# Designing a minibinder for an NTF2 family protein

The target was a nuclear transport factor 2 (NTF2) family protein from Actinomycetota, possibly just one domain of it.

Target sequence: MTTITTAAPDVSSLVQGIEGRDGRAVAAWYAPDATLTVVDRNHPPSQPQVFTGTAQIAALLTDVCSREMTHEVRDLVVTPDRLAFTEHCTYADGTKVLCGTVATLSHGLITQQTALQVWDE

Starting binder: SRYELTRRNFERLKRKVAKRDELSEGKAEALLYQVKGIASDMEQVGLPKSDLKEIERLIEIMKEALEEKREERRKQ

Computed backbone of the complex, before any changes:
Amino acid sequence: MTTITTAAPDVSSLVQGIEGRDGRAVAAWYAPDATLTVVDRNHPPSQPQVFTGTAQIAALLTDVCSREMTHEVRDLVVTPDRLAFTEHCTYADGTKVLCGTVATLSHGLITQQTALQVWDE
Amino acid sequence: SRYELTRRNFERLKRKVAKRDELSEGKAEALLYQVKGIASDMEQVGLPKSDLKEIERLIEIMKEALEEKREERRKQ
């Protein structure tokens, strides 16, 4: 008995959830004790915004998915224990938001995620 | 400190809300969510209750401003 190979998970439902603004589908990818850390102009690296657990993360995702904007996932990289991608988001008036995310996977679920975001002023 | 950063963000966002009529719909919607996020920070770091009342008023102002911009867009 030599090795057990773990394949990268299929994240197509996560991508479809993001691009379809389906907050419940996206939230299902998070482990019960997951952390989602957001760094942006209002929350610099020394004082990030942190969402812990499914209730807080689901509330954030519901809020984000309620906005009148489109979301496109690009630059997707998936390994057995890592997930990274960008989100290119556009409000109805053309205003852009760019989010870059990296996450840790365990047993096919996100346990920790860091998101960096910037936007048109 | 986190308190000082939060106070600076609060003052900065107040100035942006004051100029909300100049914002496009998308930027107004983005500002509303930034104001909501800072309100949460303000409670956590313990800014004065008068400031907490003011940020809640700013949230309502931005909700109204956003709805007005959406109505104008729908008429076009």

All structures, and every verdict on whether a change helped binding, were computed rather than measured.

## The start of helix 2

The first candidate carried E29D in the binder's second helix, and predicted binding was stronger. Glutamate had rested against target R67 and Y91 and hydrogen-bonded to the backbone of target E68. Aspartate gave up that bond but kept both other contacts, so a shorter acid may have fitted more comfortably beside the positive arginine. This became the parent sequence.

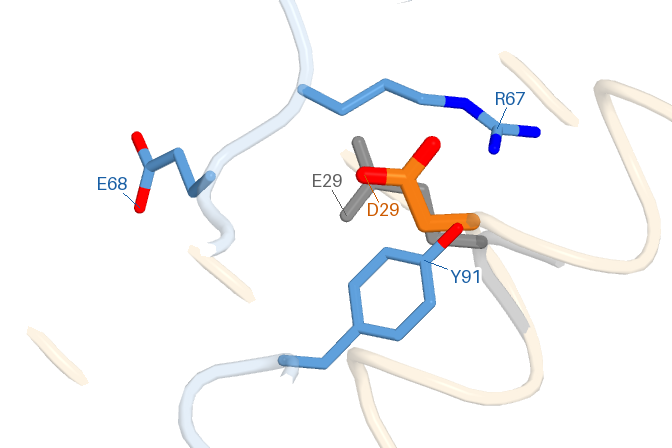
E29D near target R67, E68 and Y91, with the old side chain gray, the new one orange and target residues blue. Here and below, any dashes link polar atoms that lie close in one sampled model; a bond that most other predictions lack is treated as absent in the text.

K16H and E25V together had a negative predicted effect. On helix 1, histidine lost the lysine's salt bridge to target E121, along with its closeness to the like-charged R41. On helix 2, valine removed an acid near target E68, leaned on D93 and bonded to it through its backbone. With gains and losses mixed, the cause was unclear, and neither swap was kept.

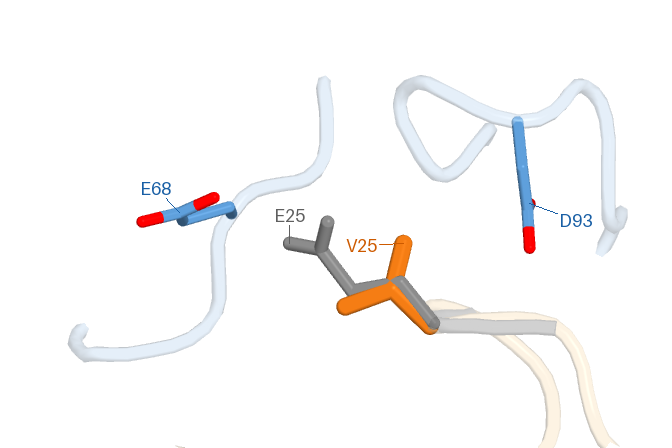
E25V with target E68 and D93.

## The two ends of the binder

R2A, at the start of helix 1, left predicted binding about the same. Alanine lay against target Q47 as arginine had, suggesting that the long, charged side chain added little. The parent sequence stayed.

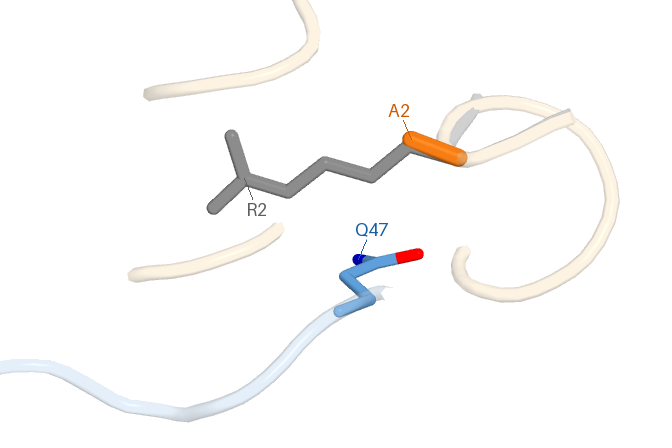
R2A beside target Q47.

At the far end, R74K made no real difference to the model and was not adopted. Neither residue held a lasting contact with the target from this spot on helix 3, although binder R2 picked up a backbone hydrogen bond to target Q47.

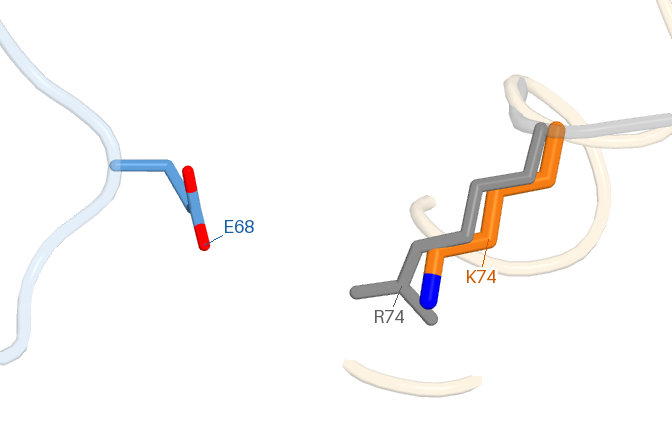
R74K with target E68.

## Along helix 2 and back to the N-terminus

With G26W, the binder was far less likely to bind, by the model. Glycine's backbone had hydrogen-bonded to target D93, whereas the tryptophan version could not be placed reliably on the target. A backbone approaching that closely probably left no room for a large ring. Glycine stayed.

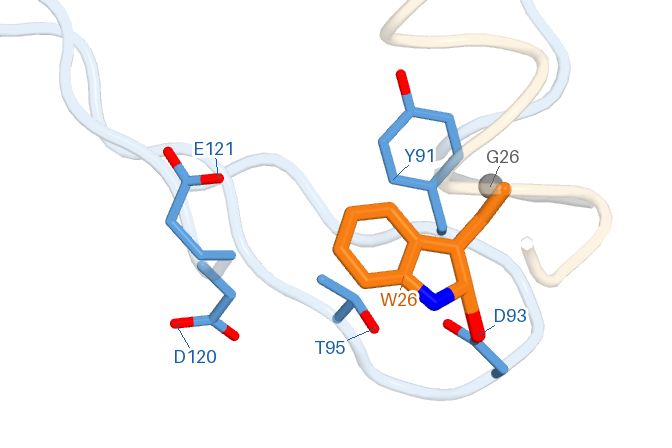
G26W among target Y91, D93, T95, D120 and E121.

The next candidate combined D29Q and D41H, and the modelled interface deteriorated sharply. D29 had sat against target R67 and Y91, while D41, further along helix 2, had hydrogen-bonded to target H43. No dependable binding arrangement emerged without them. Losing either acid could have been responsible, and both were retained.

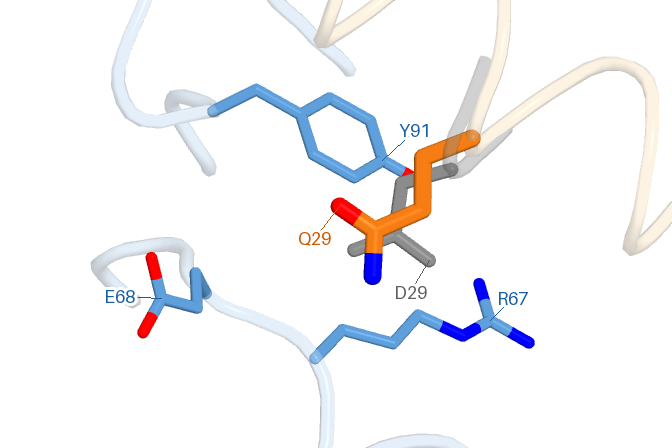
D29Q near target R67, E68 and Y91.

Y33L with D41Y was expected to hurt badly and was discarded. In the parent sequence, Y33 lay against target L60 and R67, and D41 bonded to target H43. The model found no convincing position for the altered binder, so the loss of the ring could not be separated from that of the acid.

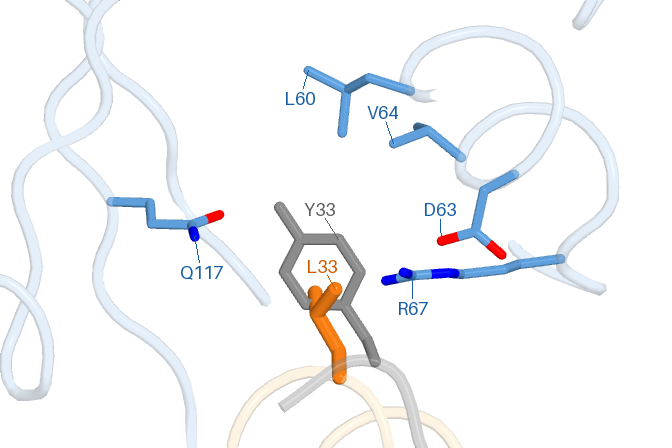
Y33L with target L60, D63, V64, R67 and Q117.

S1D had an essentially neutral predicted effect. Serine and aspartate both only grazed target Q47, so the added charge at the binder's tip apparently had little to act on. Serine remained.

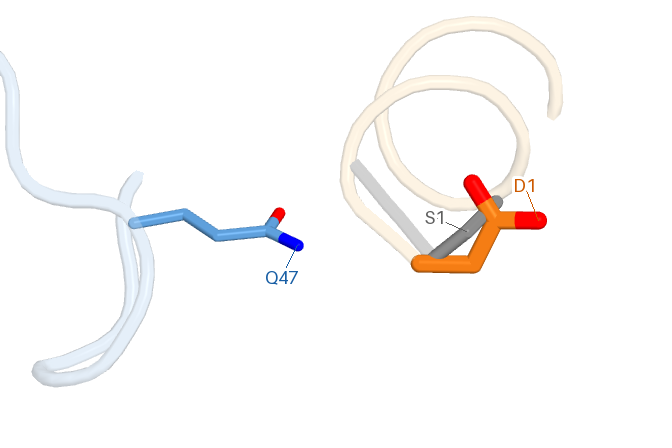
S1D beside target Q47.

Predicted binding was much weaker with S24D and D29R, and the pair was dropped. S24, in the loop before helix 2, had hydrogen-bonded to target D93, and D29 had nestled against target R67 and Y91. The new complex was too uncertain to read contacts from, but each swap plausibly brought like charges together: aspartate beside D93 and arginine beside R67.

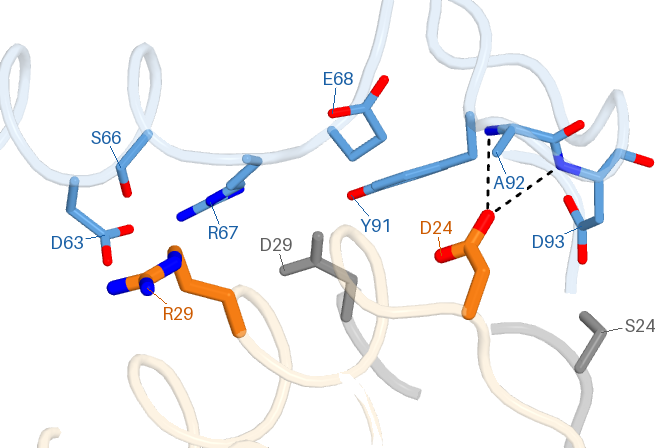
D29R and S24D with target D63, S66, R67, E68, Y91, A92 and D93.

## Around target Y91, W119 and their neighbors

A30I and G37A came next, both in helix 2, and the modelled interface improved greatly. Alanine at position 30 had reached only target Y91, while isoleucine reached Y91, V97 and W119, a patch well suited to a branched hydrophobic side chain. Position 37 merely brushed target H43 and Q49 before and after, though alanine may have steadied the helix.

Elsewhere, binder R2, E25 and D29 gained hydrogen bonds to target Q47, D93 and Y91 respectively, and binder K27 left target T95. Better hydrophobic packing was a plausible explanation, but neither swap was tried alone. Both entered the parent sequence.

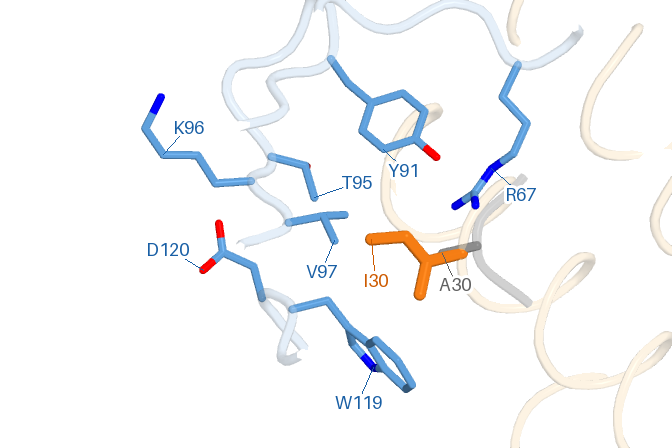
A30I among target R67, Y91, T95, K96, V97, W119 and D120.

R2A, tried on this new parent sequence, left the binder about as likely to bind, by the model. Arginine's packing and backbone hydrogen bond with target Q47 dwindled to a faint touch, which suggested that this edge contributed little. The swap was not kept.

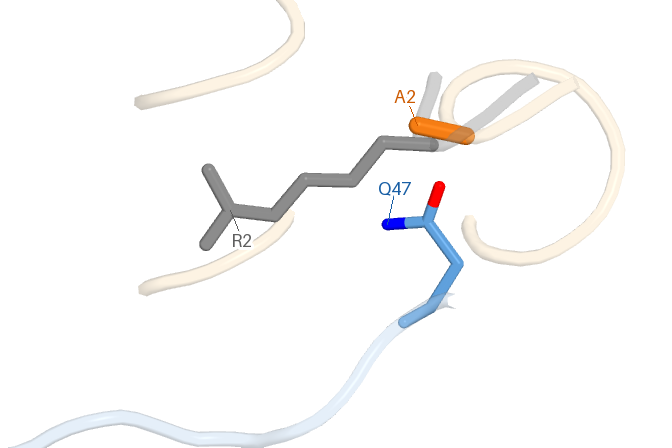
R2A next to target Q47.

For R12Q with Q34Y, the predicted effect was strongly negative. Binder R12 and Q34 had hydrogen-bonded to target N42 from helices 1 and 2, and both bonds vanished. Q12 made no steady contact, while Y34 rested on N42 but lacked the glutamine's contact with target W119. Binder N9 also stopped packing against N42, and K16 moved away from target R41 and E121. A disrupted polar network around N42 seemed the likely cause, and the candidate was set aside.

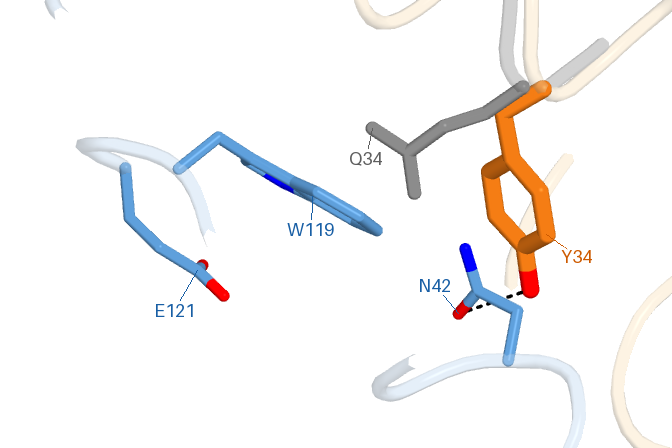
Q34Y with target N42, W119 and E121.

Pairing I30A with R70F made predicted binding far weaker, so neither was adopted. Alanine hardly reached target Y91 and lost V97 and W119 altogether. On helix 3, phenylalanine gave up the arginine's salt bridge to target E68. Binder D29 also lost its packing on target R67, and Y33 its hydrogen bond to target Q117. Emptying the hydrophobic patch probably mattered, though R70F could have contributed.

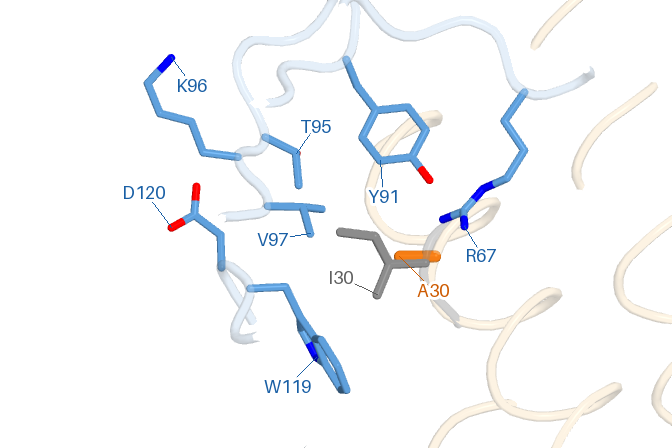
I30A among target R67, Y91, T95, K96, V97, W119 and D120.

Y33H was expected neither to help nor to hurt appreciably. Histidine stayed against target R67 and traded the tyrosine's hydrogen bond to Q117 for one to D63, while binder D29 slipped off R67. Either polar ring seemed able to serve here, and tyrosine was retained.

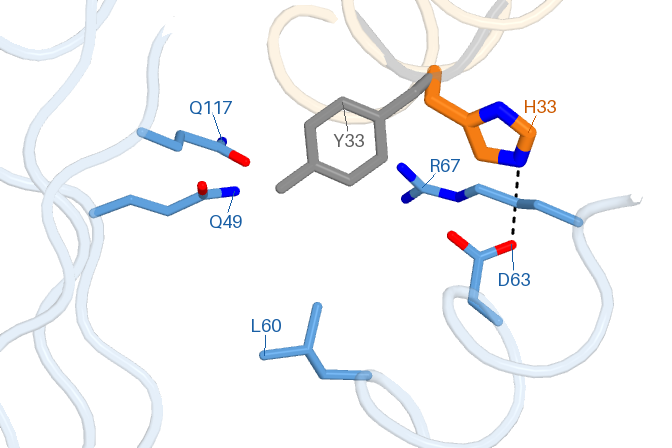
Y33H with target Q49, L60, D63, R67 and Q117.

## The target's N42 and E68 loops

With K16M and I38V, the binder was more likely to bind, by the model. Methionine had no steady target contact, shedding both the lysine's salt bridge to E121 and its possible repulsion from R41. Valine, on helix 2, sat against target N42 as isoleucine had, and binder R2 lost its backbone bond to target Q47. The contacts did not clearly explain the gain, especially as histidine at position 16 had shed the same charge interactions in a weaker-predicted candidate. Both swaps joined the parent sequence.

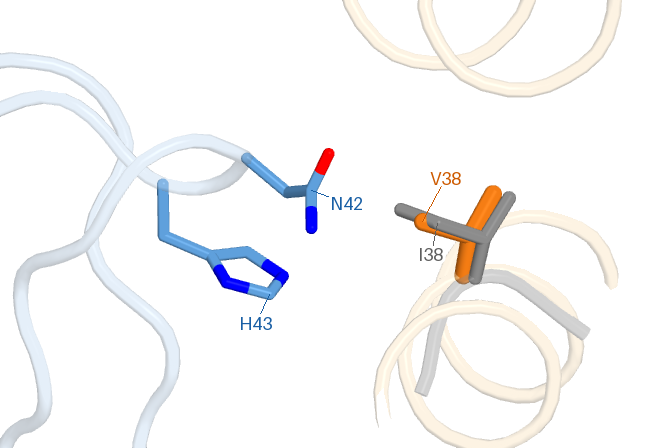
I38V beside target N42 and H43.

The modelled interface deteriorated markedly under S1T and V38Y. Threonine lost the serine's slight touch on target Q47. Tyrosine still met target N42, but helix 1 rearranged its contacts: L5 left target P44, and N9 traded its packing and bond to the N42 backbone for a different hydrogen bond to that residue. Binder T6 and R12 gained links to target Q47 and E121. Since position 1 had tolerated aspartate, crowding by the tyrosine was the likelier culprit. Neither swap was kept.

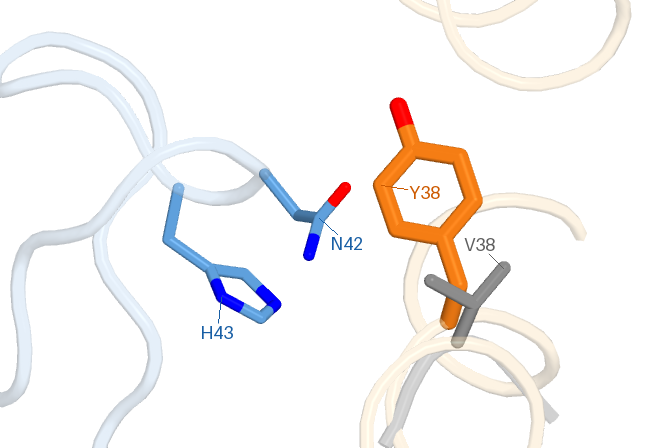
V38Y beside target N42 and H43.

R70A left predicted binding roughly unchanged and was not carried forward. Binder R70 and R73 both lost their salt bridges to target E68, while binder E25 was no longer close to that like charge. The bridges may have been worth little, or the relief may have offset them. This also pointed toward I30A in the earlier pairing with R70F, although phenylalanine could have had costs of its own.

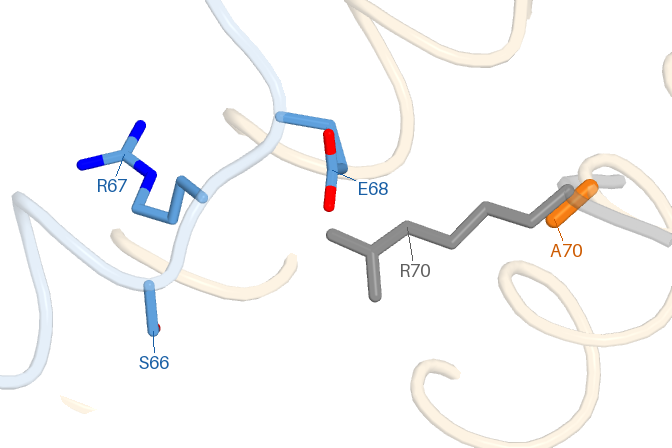
R70A with target S66, R67 and E68.

Q34V with R73L was expected to hurt considerably and was rejected. Valine kept the contact with target W119 but could not replace the glutamine's hydrogen bond to N42. Binder R12 lost its hold on target R41 and N42, N9 stopped packing against N42, and E25 came near the like-charged target D93. Leucine removed the R73 salt bridge to target E68, but that bridge had vanished harmlessly with R70A, making the N42 network the stronger suspect.

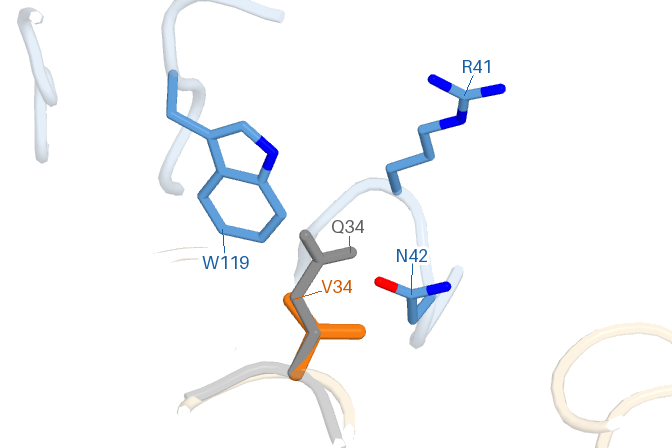
Q34V with target R41, N42 and W119.

## What this target wants

The best design carried K16M, E29D, A30I, G37A and I38V. It had a confidently modelled interface and was far more likely to bind than the starting binder, by the model.

Final binder: SRYELTRRNFERLKRMVAKRDELSEGKADILLYQVKAVASDMEQVGLPKSDLKEIERLIEIMKEALEEKREERRKQ

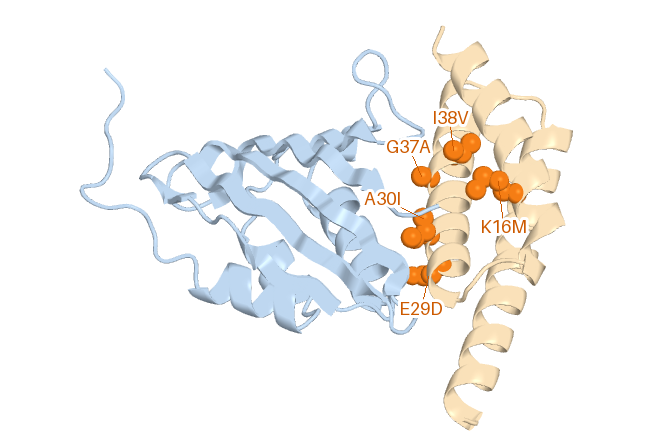
The final complex, with the target pale blue, the binder pale orange and side chains that differ from the start as orange spheres.

The predictions favor an interface centered on binder helix 2, with a branched hydrophobic residue at position 30 against target Y91, V97 and W119. Around it, they favor a short acid at 29 beside target R67, a polar ring at 33, and glycine at 26 with serine at 24 against target D93.

Target N42 appears to want hydrogen bonds from binder N9, R12 and Q34, with a compact aliphatic residue at 38, while D41 pairs with neighboring target H43. Much of this rests on paired swaps, so individual contributions remain uncertain. Binder positions 1, 2, 70 and 74 tolerated the single swaps tried.

The predictions argue against bulky rings at 26 or 38, shrinking residue 30, replacing Q34 or D41, and placing like charges beside target R67 or D93.